# A minibinder for a YqcC family protein

The target was a YqcC family protein from Pseudomonadaceae. Its site combined helices and loops, with both hydrophobic and polar side chains.

Target sequence: MAQALIDLERELRALQMWTVEPPDARRLASGEPFCVDTLDFEEWLQWVFVPRMSDLIAQRGLLPGAAQLAPMGEQAFVHLGRRQQPLLLLLARIDQLSRQLT

Starting binder, 80 residues: SELEDLFRRLRLSERLQRQILILVNGVFTLASMGEDLSRSEYEALMRRVIERVEGGALPEDVVRDAISVVVDVAIERLAQ

Predicted starting complex, target first:
Amino acid sequence: MAQALIDLERELRALQMWTVEPPDARRLASGEPFCVDTLDFEEWLQWVFVPRMSDLIAQRGLLPGAAQLAPMGEQAFVHLGRRQQPLLLLLARIDQLSRQLT
Amino acid sequence: SELEDLFRRLRLSERLQRQILILVNGVFTLASMGEDLSRSEYEALMRRVIERVEGGALPEDVVRDAISVVVDVAIERLAQ
């Protein structure tokens, strides 16, 4: 899992979708789970999913349930055309690894 | 599907359709991260997503109809 999260960062950087500055504090401070209502999916991956998943893995060694990122990415990244494919494969790999850690 | 029928019946924007599909497909991802939402919490989340995407342009009866169908689908998927 840790290597897959590193690869996700690299792929987002290659697609020009990785940002140095965080989203506005108001968007990150949403009292709702994982800021799904205030962030685009690629922002949510970088600023919510990757940090939260890293923490969960480091603290527990096991996940409470399996991720379903690939279906989410199929909807969020349609605009990238064929450039989305390495990213979607990586999201599917993360989903697969999450099932093995439950 | 219920979602495709909803999208066609209510003439929802493509951007809103994609956000609805992201939410419904992401329901397991939220559960995997330890977030177990009640029905009312899902309804509130869906309303905020609609407001973010549409900026209040949709009539309230359309918004309530969309929330009801989407949340039913999301809860049904969690029960599987």

All structures and binding changes were computed, not measured. Each candidate was made by mutating the best binder so far, called the reference, beginning with the starting design.

## Phenylalanine 28 to tyrosine

Binder Phe28, in helix 2, had no assignable contacts because the starting design could not be placed reliably on the target. The tyrosine variant was predicted to bind about the same and was not kept. With the added hydroxyl, placement remained uncertain.

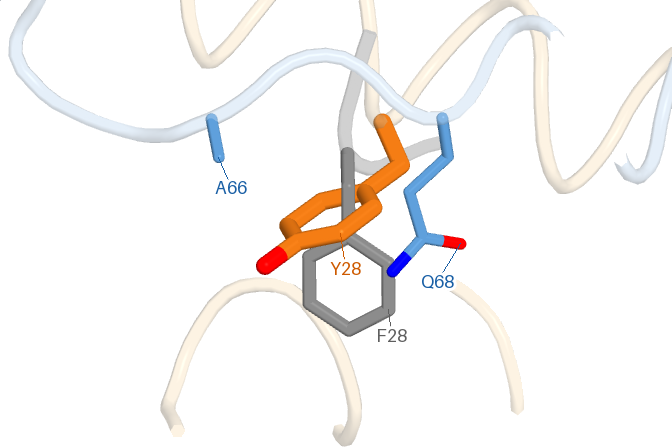
Phenylalanine 28 (gray) to tyrosine (orange), with target Ala66 and Gln68 (blue). Only one of the repeated predictions is pictured each time, with dashes for its possible hydrogen bonds; some don't hold up in repeat predictions, and the text doesn't count them.

## Methionine 33 to phenylalanine, leucine 37 to glycine

Binder Met33 in helix 2 and Leu37 in the following loop likewise had no defined partners. Modelling suggested poorer binding, and the pair was dropped. The candidate also lacked a dependable placement, so contacts could not explain the decline.

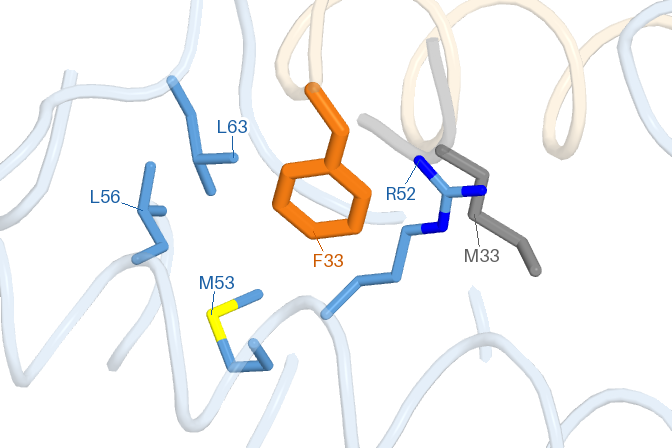
Methionine 33 to phenylalanine, the old binder overlaid on the new pose, with target Arg52, Met53, Leu56 and Leu63.

## Leucine 30 to methionine

Binder Leu30, in helix 2, had no assignable contacts either. The methionine variant was a stronger predicted binder and became the reference. The binder now took a defined position, with Met30 against target Phe34, Trp44 and Val48. A longer, unbranched side chain probably reached this hydrophobic patch more easily.

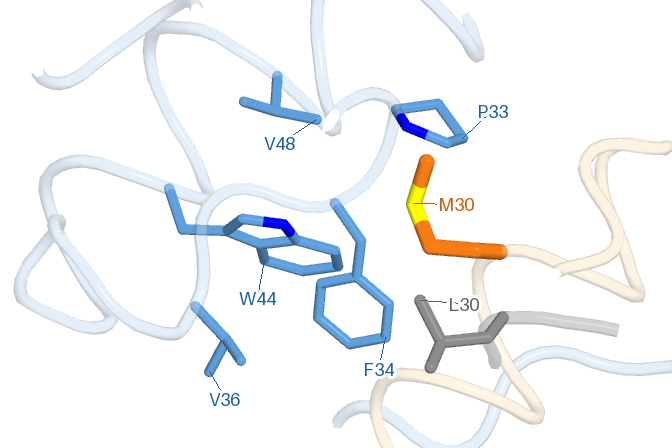
Leucine 30 to methionine, with target Phe34, Trp44 and Val48.

## Aspartate 36 to arginine

Binder Asp36, in the loop, made no consistent contact with the target. Arginine improved predicted binding and was carried forward. It found no lasting partner either, although binder Met33 gained target Trp44 and binder Asn25 lost target Met72. The charge reversal may have suited the site's acidic residues at a distance, but no direct contact explained the gain.

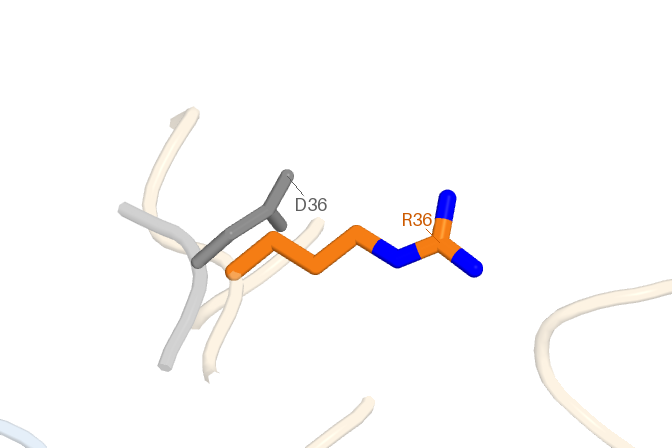
Aspartate 36 to arginine, with no target residue close enough to draw.

## Leucine 21 to isoleucine, leucine 23 to phenylalanine

In binder helix 2, Leu21 rested on target Gln75 and Leu23 grazed target Val36. The double mutant was predicted to bind far better and became the reference.

Ile21 stayed on Gln75, while Phe23 pressed more fully against Val36. Elsewhere, binder Asn25 regained target Met72, while binder Thr29 and Met33 lost target Leu69 and Trp44, respectively. The larger ring plausibly filled a gap, but neither mutation was tested alone.

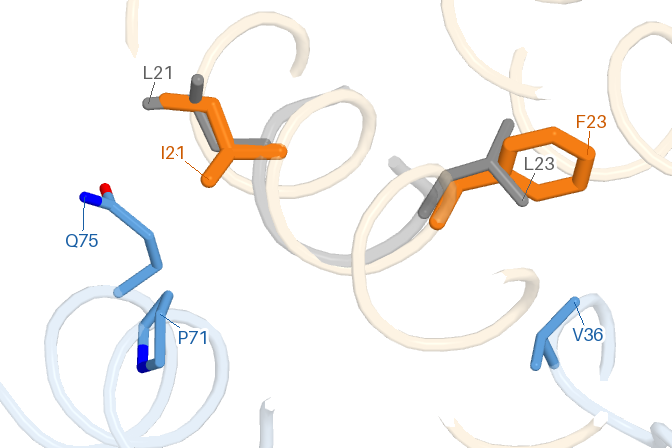
Leucine 21 to isoleucine and leucine 23 to phenylalanine, with target Val36, Pro71 and Gln75.

## Phenylalanine 28 to leucine

Binder Phe28 now lay against target Gln68. The calculation suggested better binding with leucine, which was carried forward. Leu28 kept that contact, while binder Thr29 recovered target Leu69 and binder Leu45 reached target Gly31. Removing the bulky ring may have let the binder settle closer.

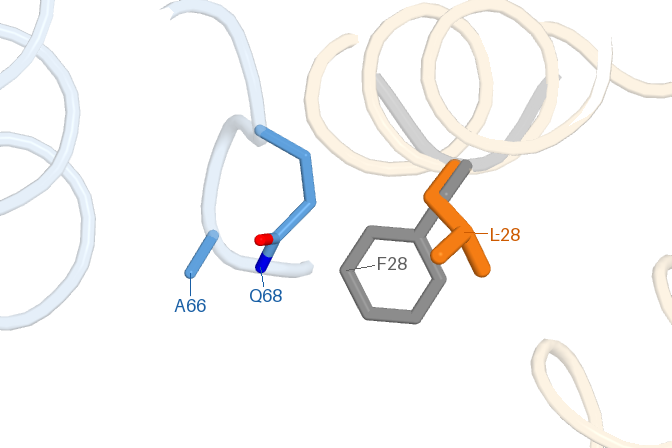
Phenylalanine 28 to leucine, with target Ala66 and Gln68.

## Leucine 28 to arginine

Binder Leu28 touched target Gln68. Against the reference, the arginine variant was a weaker predicted binder and was set aside. Arg28 still met Gln68, so the cost may have come from confining a long, charged side chain without a salt bridge.

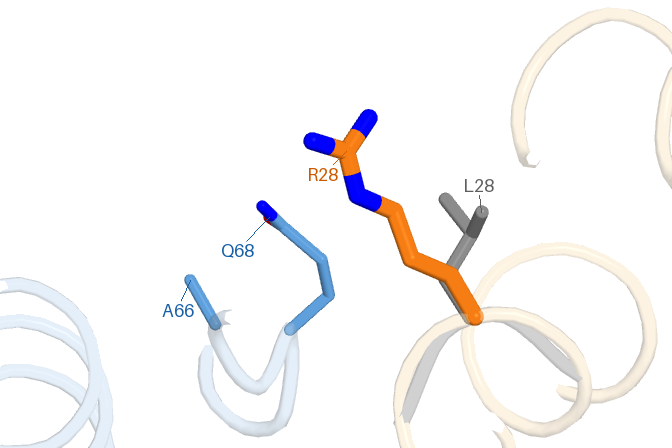
Leucine 28 to arginine, with target Ala66 and Gln68.

## Isoleucine 21 to methionine

Binder Ile21 leaned on target Gln75. Methionine reduced predicted binding, so isoleucine stayed. The partner was unchanged, leaving the reason unclear, though a more flexible side chain may have cost more to hold still.

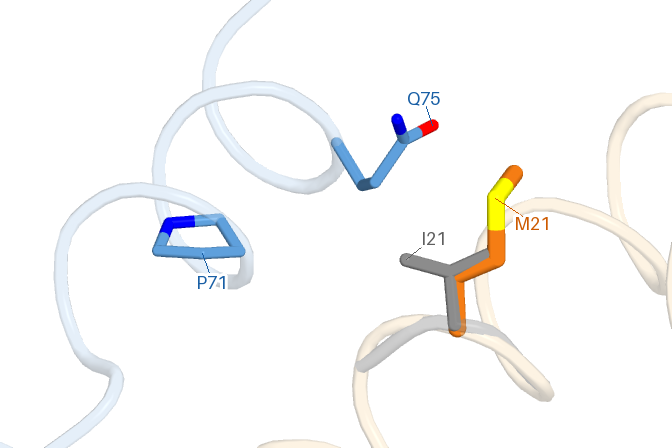
Isoleucine 21 to methionine, with target Pro71 and Gln75.

## Serine 32 to alanine

Binder Ser32, in helix 2, sat against target loop residues Gly65 and Ala66. The alanine variant was predicted to bind about as well, and the reference stood. Ala32 kept both contacts, although binder Thr29 lost target Leu69. The serine hydroxyl appeared dispensable.

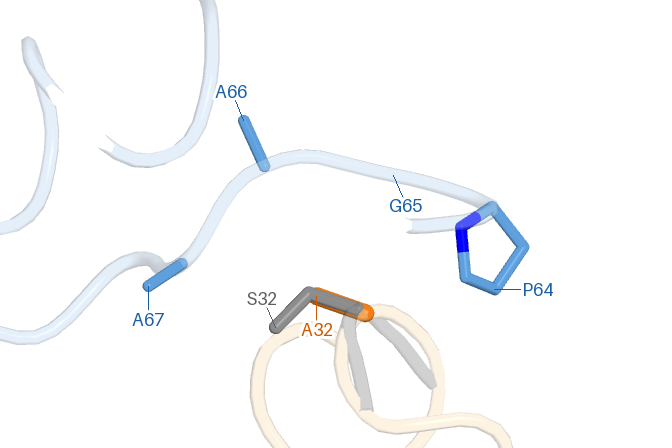
Serine 32 to alanine, with target Pro64 through Ala67.

## Methionine 30 to glycine

Binder Met30 nestled among target Pro33, Phe34, Trp44 and Val48. Modelling suggested far poorer binding with glycine, which was rejected.

Gly30 only brushed Pro33. Binder Thr29 lost target Phe49 and Leu69, and binder Met33 lost target Met53. New contacts, including a salt bridge from binder Arg48 to target Glu32, apparently could not make up for vacating the hydrophobic patch. Glycine may also have destabilized the helix.

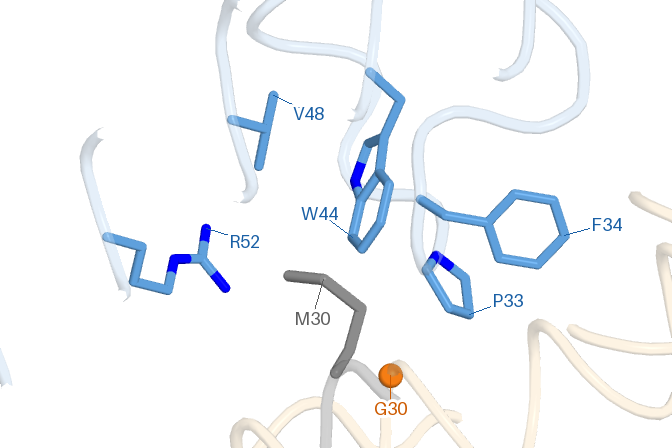
Methionine 30 to glycine, with target Pro33, Phe34, Trp44 and Val48.

## Serine 32 to leucine

Binder Ser32 adjoined target Gly65 and Ala66. The leucine variant was a far weaker predicted binder and was discarded. It could no longer be positioned reliably. Since alanine had been tolerated, the likely problem was too much bulk beside the target loop.

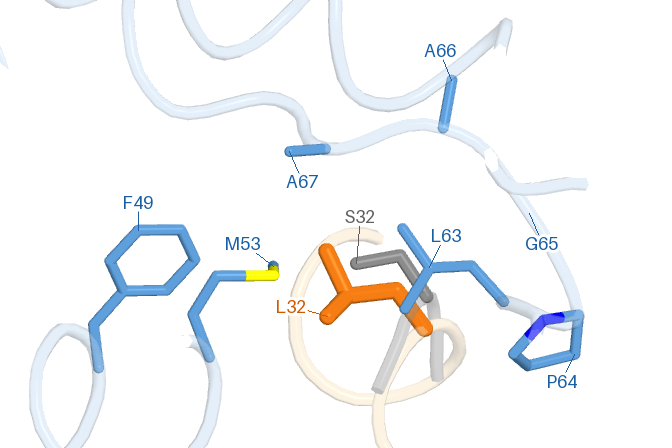
Serine 32 to leucine, with target Phe49, Met53 and Leu63 through Ala67.

## Valine 27 to asparagine, arginine 52 to lysine

Binder Val27, in helix 2, skimmed target Phe34. Binder Arg52, in helix 3, formed a salt bridge with target Asp40 and a hydrogen bond to the backbone of target Leu39, near the like-charged target Arg27. The mutations greatly reduced predicted binding and were dropped.

Asn27 met Phe34 more fully, while Lys52 traded the arginine's interactions for a hydrogen bond to the backbone of target Asp37. Either the lost salt bridge or a polar amide against a nonpolar ring could have been costly.

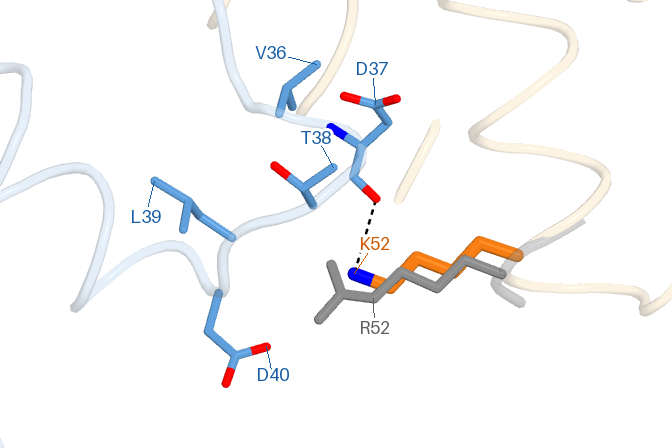
Arginine 52 to lysine, with target Val36 through Asp40.

## Threonine 29 to isoleucine, leucine 45 to histidine

Binder Thr29, in helix 2, touched target Trp44, Phe49, Ala67 and Leu69 and hydrogen-bonded to the backbone of target Gln68. Binder Leu45, in helix 3, covered target Gly31, Phe34, Val36 and Asp37. The candidate was predicted to bind far worse and was not kept. Its placement became uncertain, perhaps through loss of the hydroxyl, a polar histidine replacing leucine, or both.

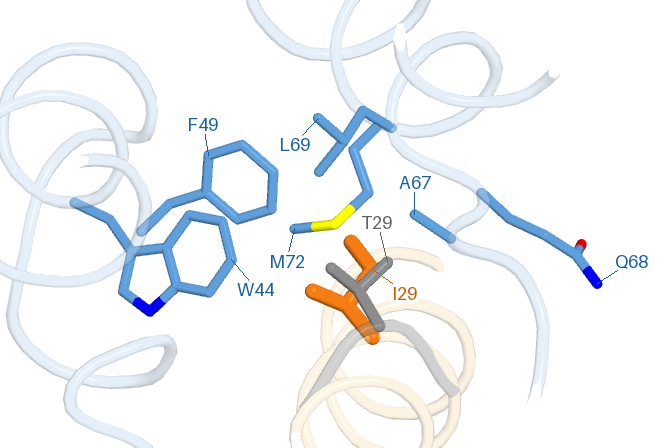
Threonine 29 to isoleucine, with target Trp44, Phe49, Gln68 and Leu69.

## Threonine 29 to valine

Here the hydroxyl of binder Thr29, bonded to the backbone of target Gln68, became a methyl group. The calculation suggested far poorer binding, so threonine stayed. Val29 kept the same neighbours without the hydrogen bond, and binder Asn25 and Leu28 both lost Gln68. Because valine and threonine are so similar in shape, the missing bond was the likely cause.

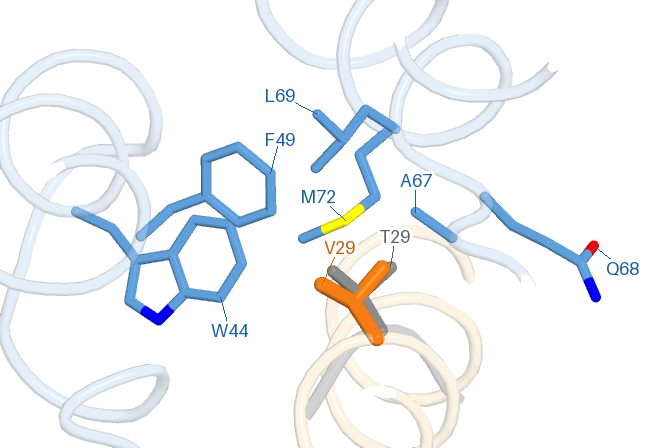
Threonine 29 to valine, with target Trp44, Phe49, Gln68 and Leu69.

## Asparagine 25 to alanine, serine 32 to alanine

In binder helix 2, Asn25 contacted target Gln68, Pro71 and Met72, and Ser32 met target Gly65 and Ala66. This candidate was a far weaker predicted binder and was rejected. Ala25 retained only Met72, whereas Ala32 kept its partners. Since Ala32 alone had changed little, losing Asn25 probably accounted for the decline.

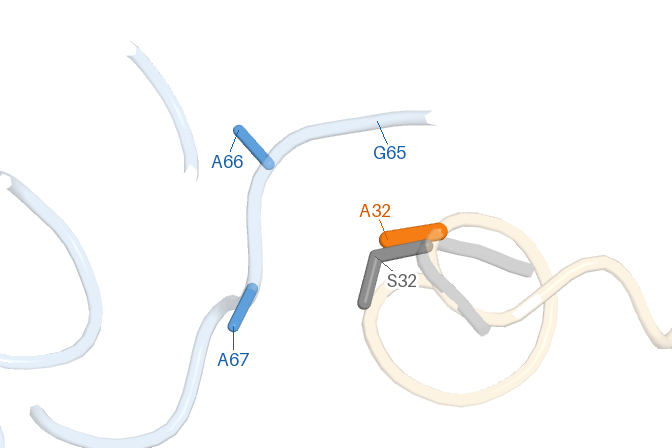
Serine 32 to alanine, with target Gly65, Ala66 and Ala67.

## Arginine 18 to isoleucine, arginine 52 to threonine

Binder Arg18, in helix 2, lay along target Gln75, and binder Arg52 bonded to target Leu39 and Asp40. The pair sharply reduced predicted binding and was not kept. Ile18 still touched Gln75, but Thr52 only grazed target Asp37. The lost polar interactions were a plausible cause, though position 52 was never mutated alone.

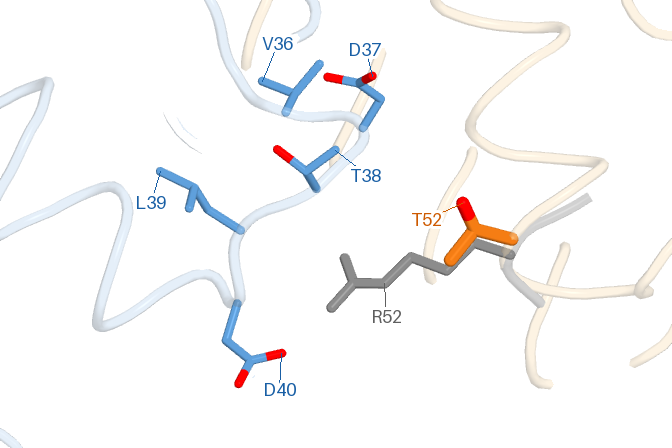
Arginine 52 to threonine, with target Val36 through Asp40.

## The resulting design

The best design carried leucine 21 to isoleucine, leucine 23 to phenylalanine, phenylalanine 28 to leucine, leucine 30 to methionine and aspartate 36 to arginine. It was predicted to bind far better than the start, with a confidently modelled interface.

Final sequence: SELEDLFRRLRLSERLQRQIIIFVNGVLTMASMGERLSRSEYEALMRRVIERVEGGALPEDVVRDAISVVVDVAIERLAQ

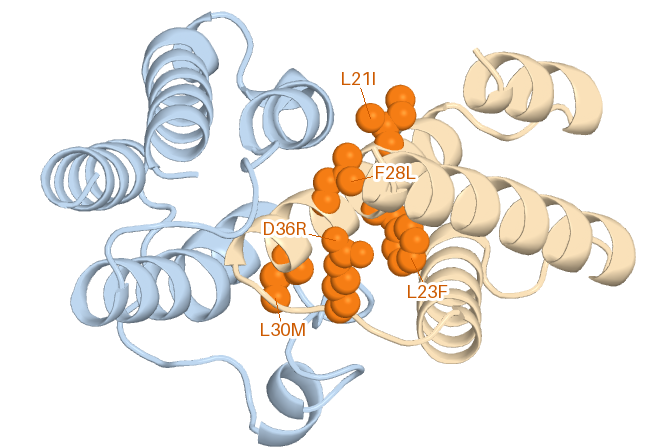
The final complex, with the target pale blue, the binder pale orange and the mutated side chains as orange spheres.

## What the predictions favored

Binder helix 2 carried most of the interface. The predictions favored methionine at 30, reaching target Phe34, Trp44 and Val48, and threonine at 29, combining hydrophobic packing with a backbone hydrogen bond. Nearby, binder Met33 covered target Phe49, Met53 and Leu56. They also favored asparagine at 25, leucine at 28, a small residue at 32, and isoleucine at 21 together with phenylalanine at 23.

In the binder loop, arginine was preferred to aspartate at 36. On helix 3, Leu45 lay against a target loop while Arg48 and Arg52 paired with target Asp37 and Asp40, although their separate contributions were not isolated.

The predictions argued against glycine at 30, bulk at 32, arginine at 28, methionine at 21, shortening Asn25 and removing the hydroxyl at 29.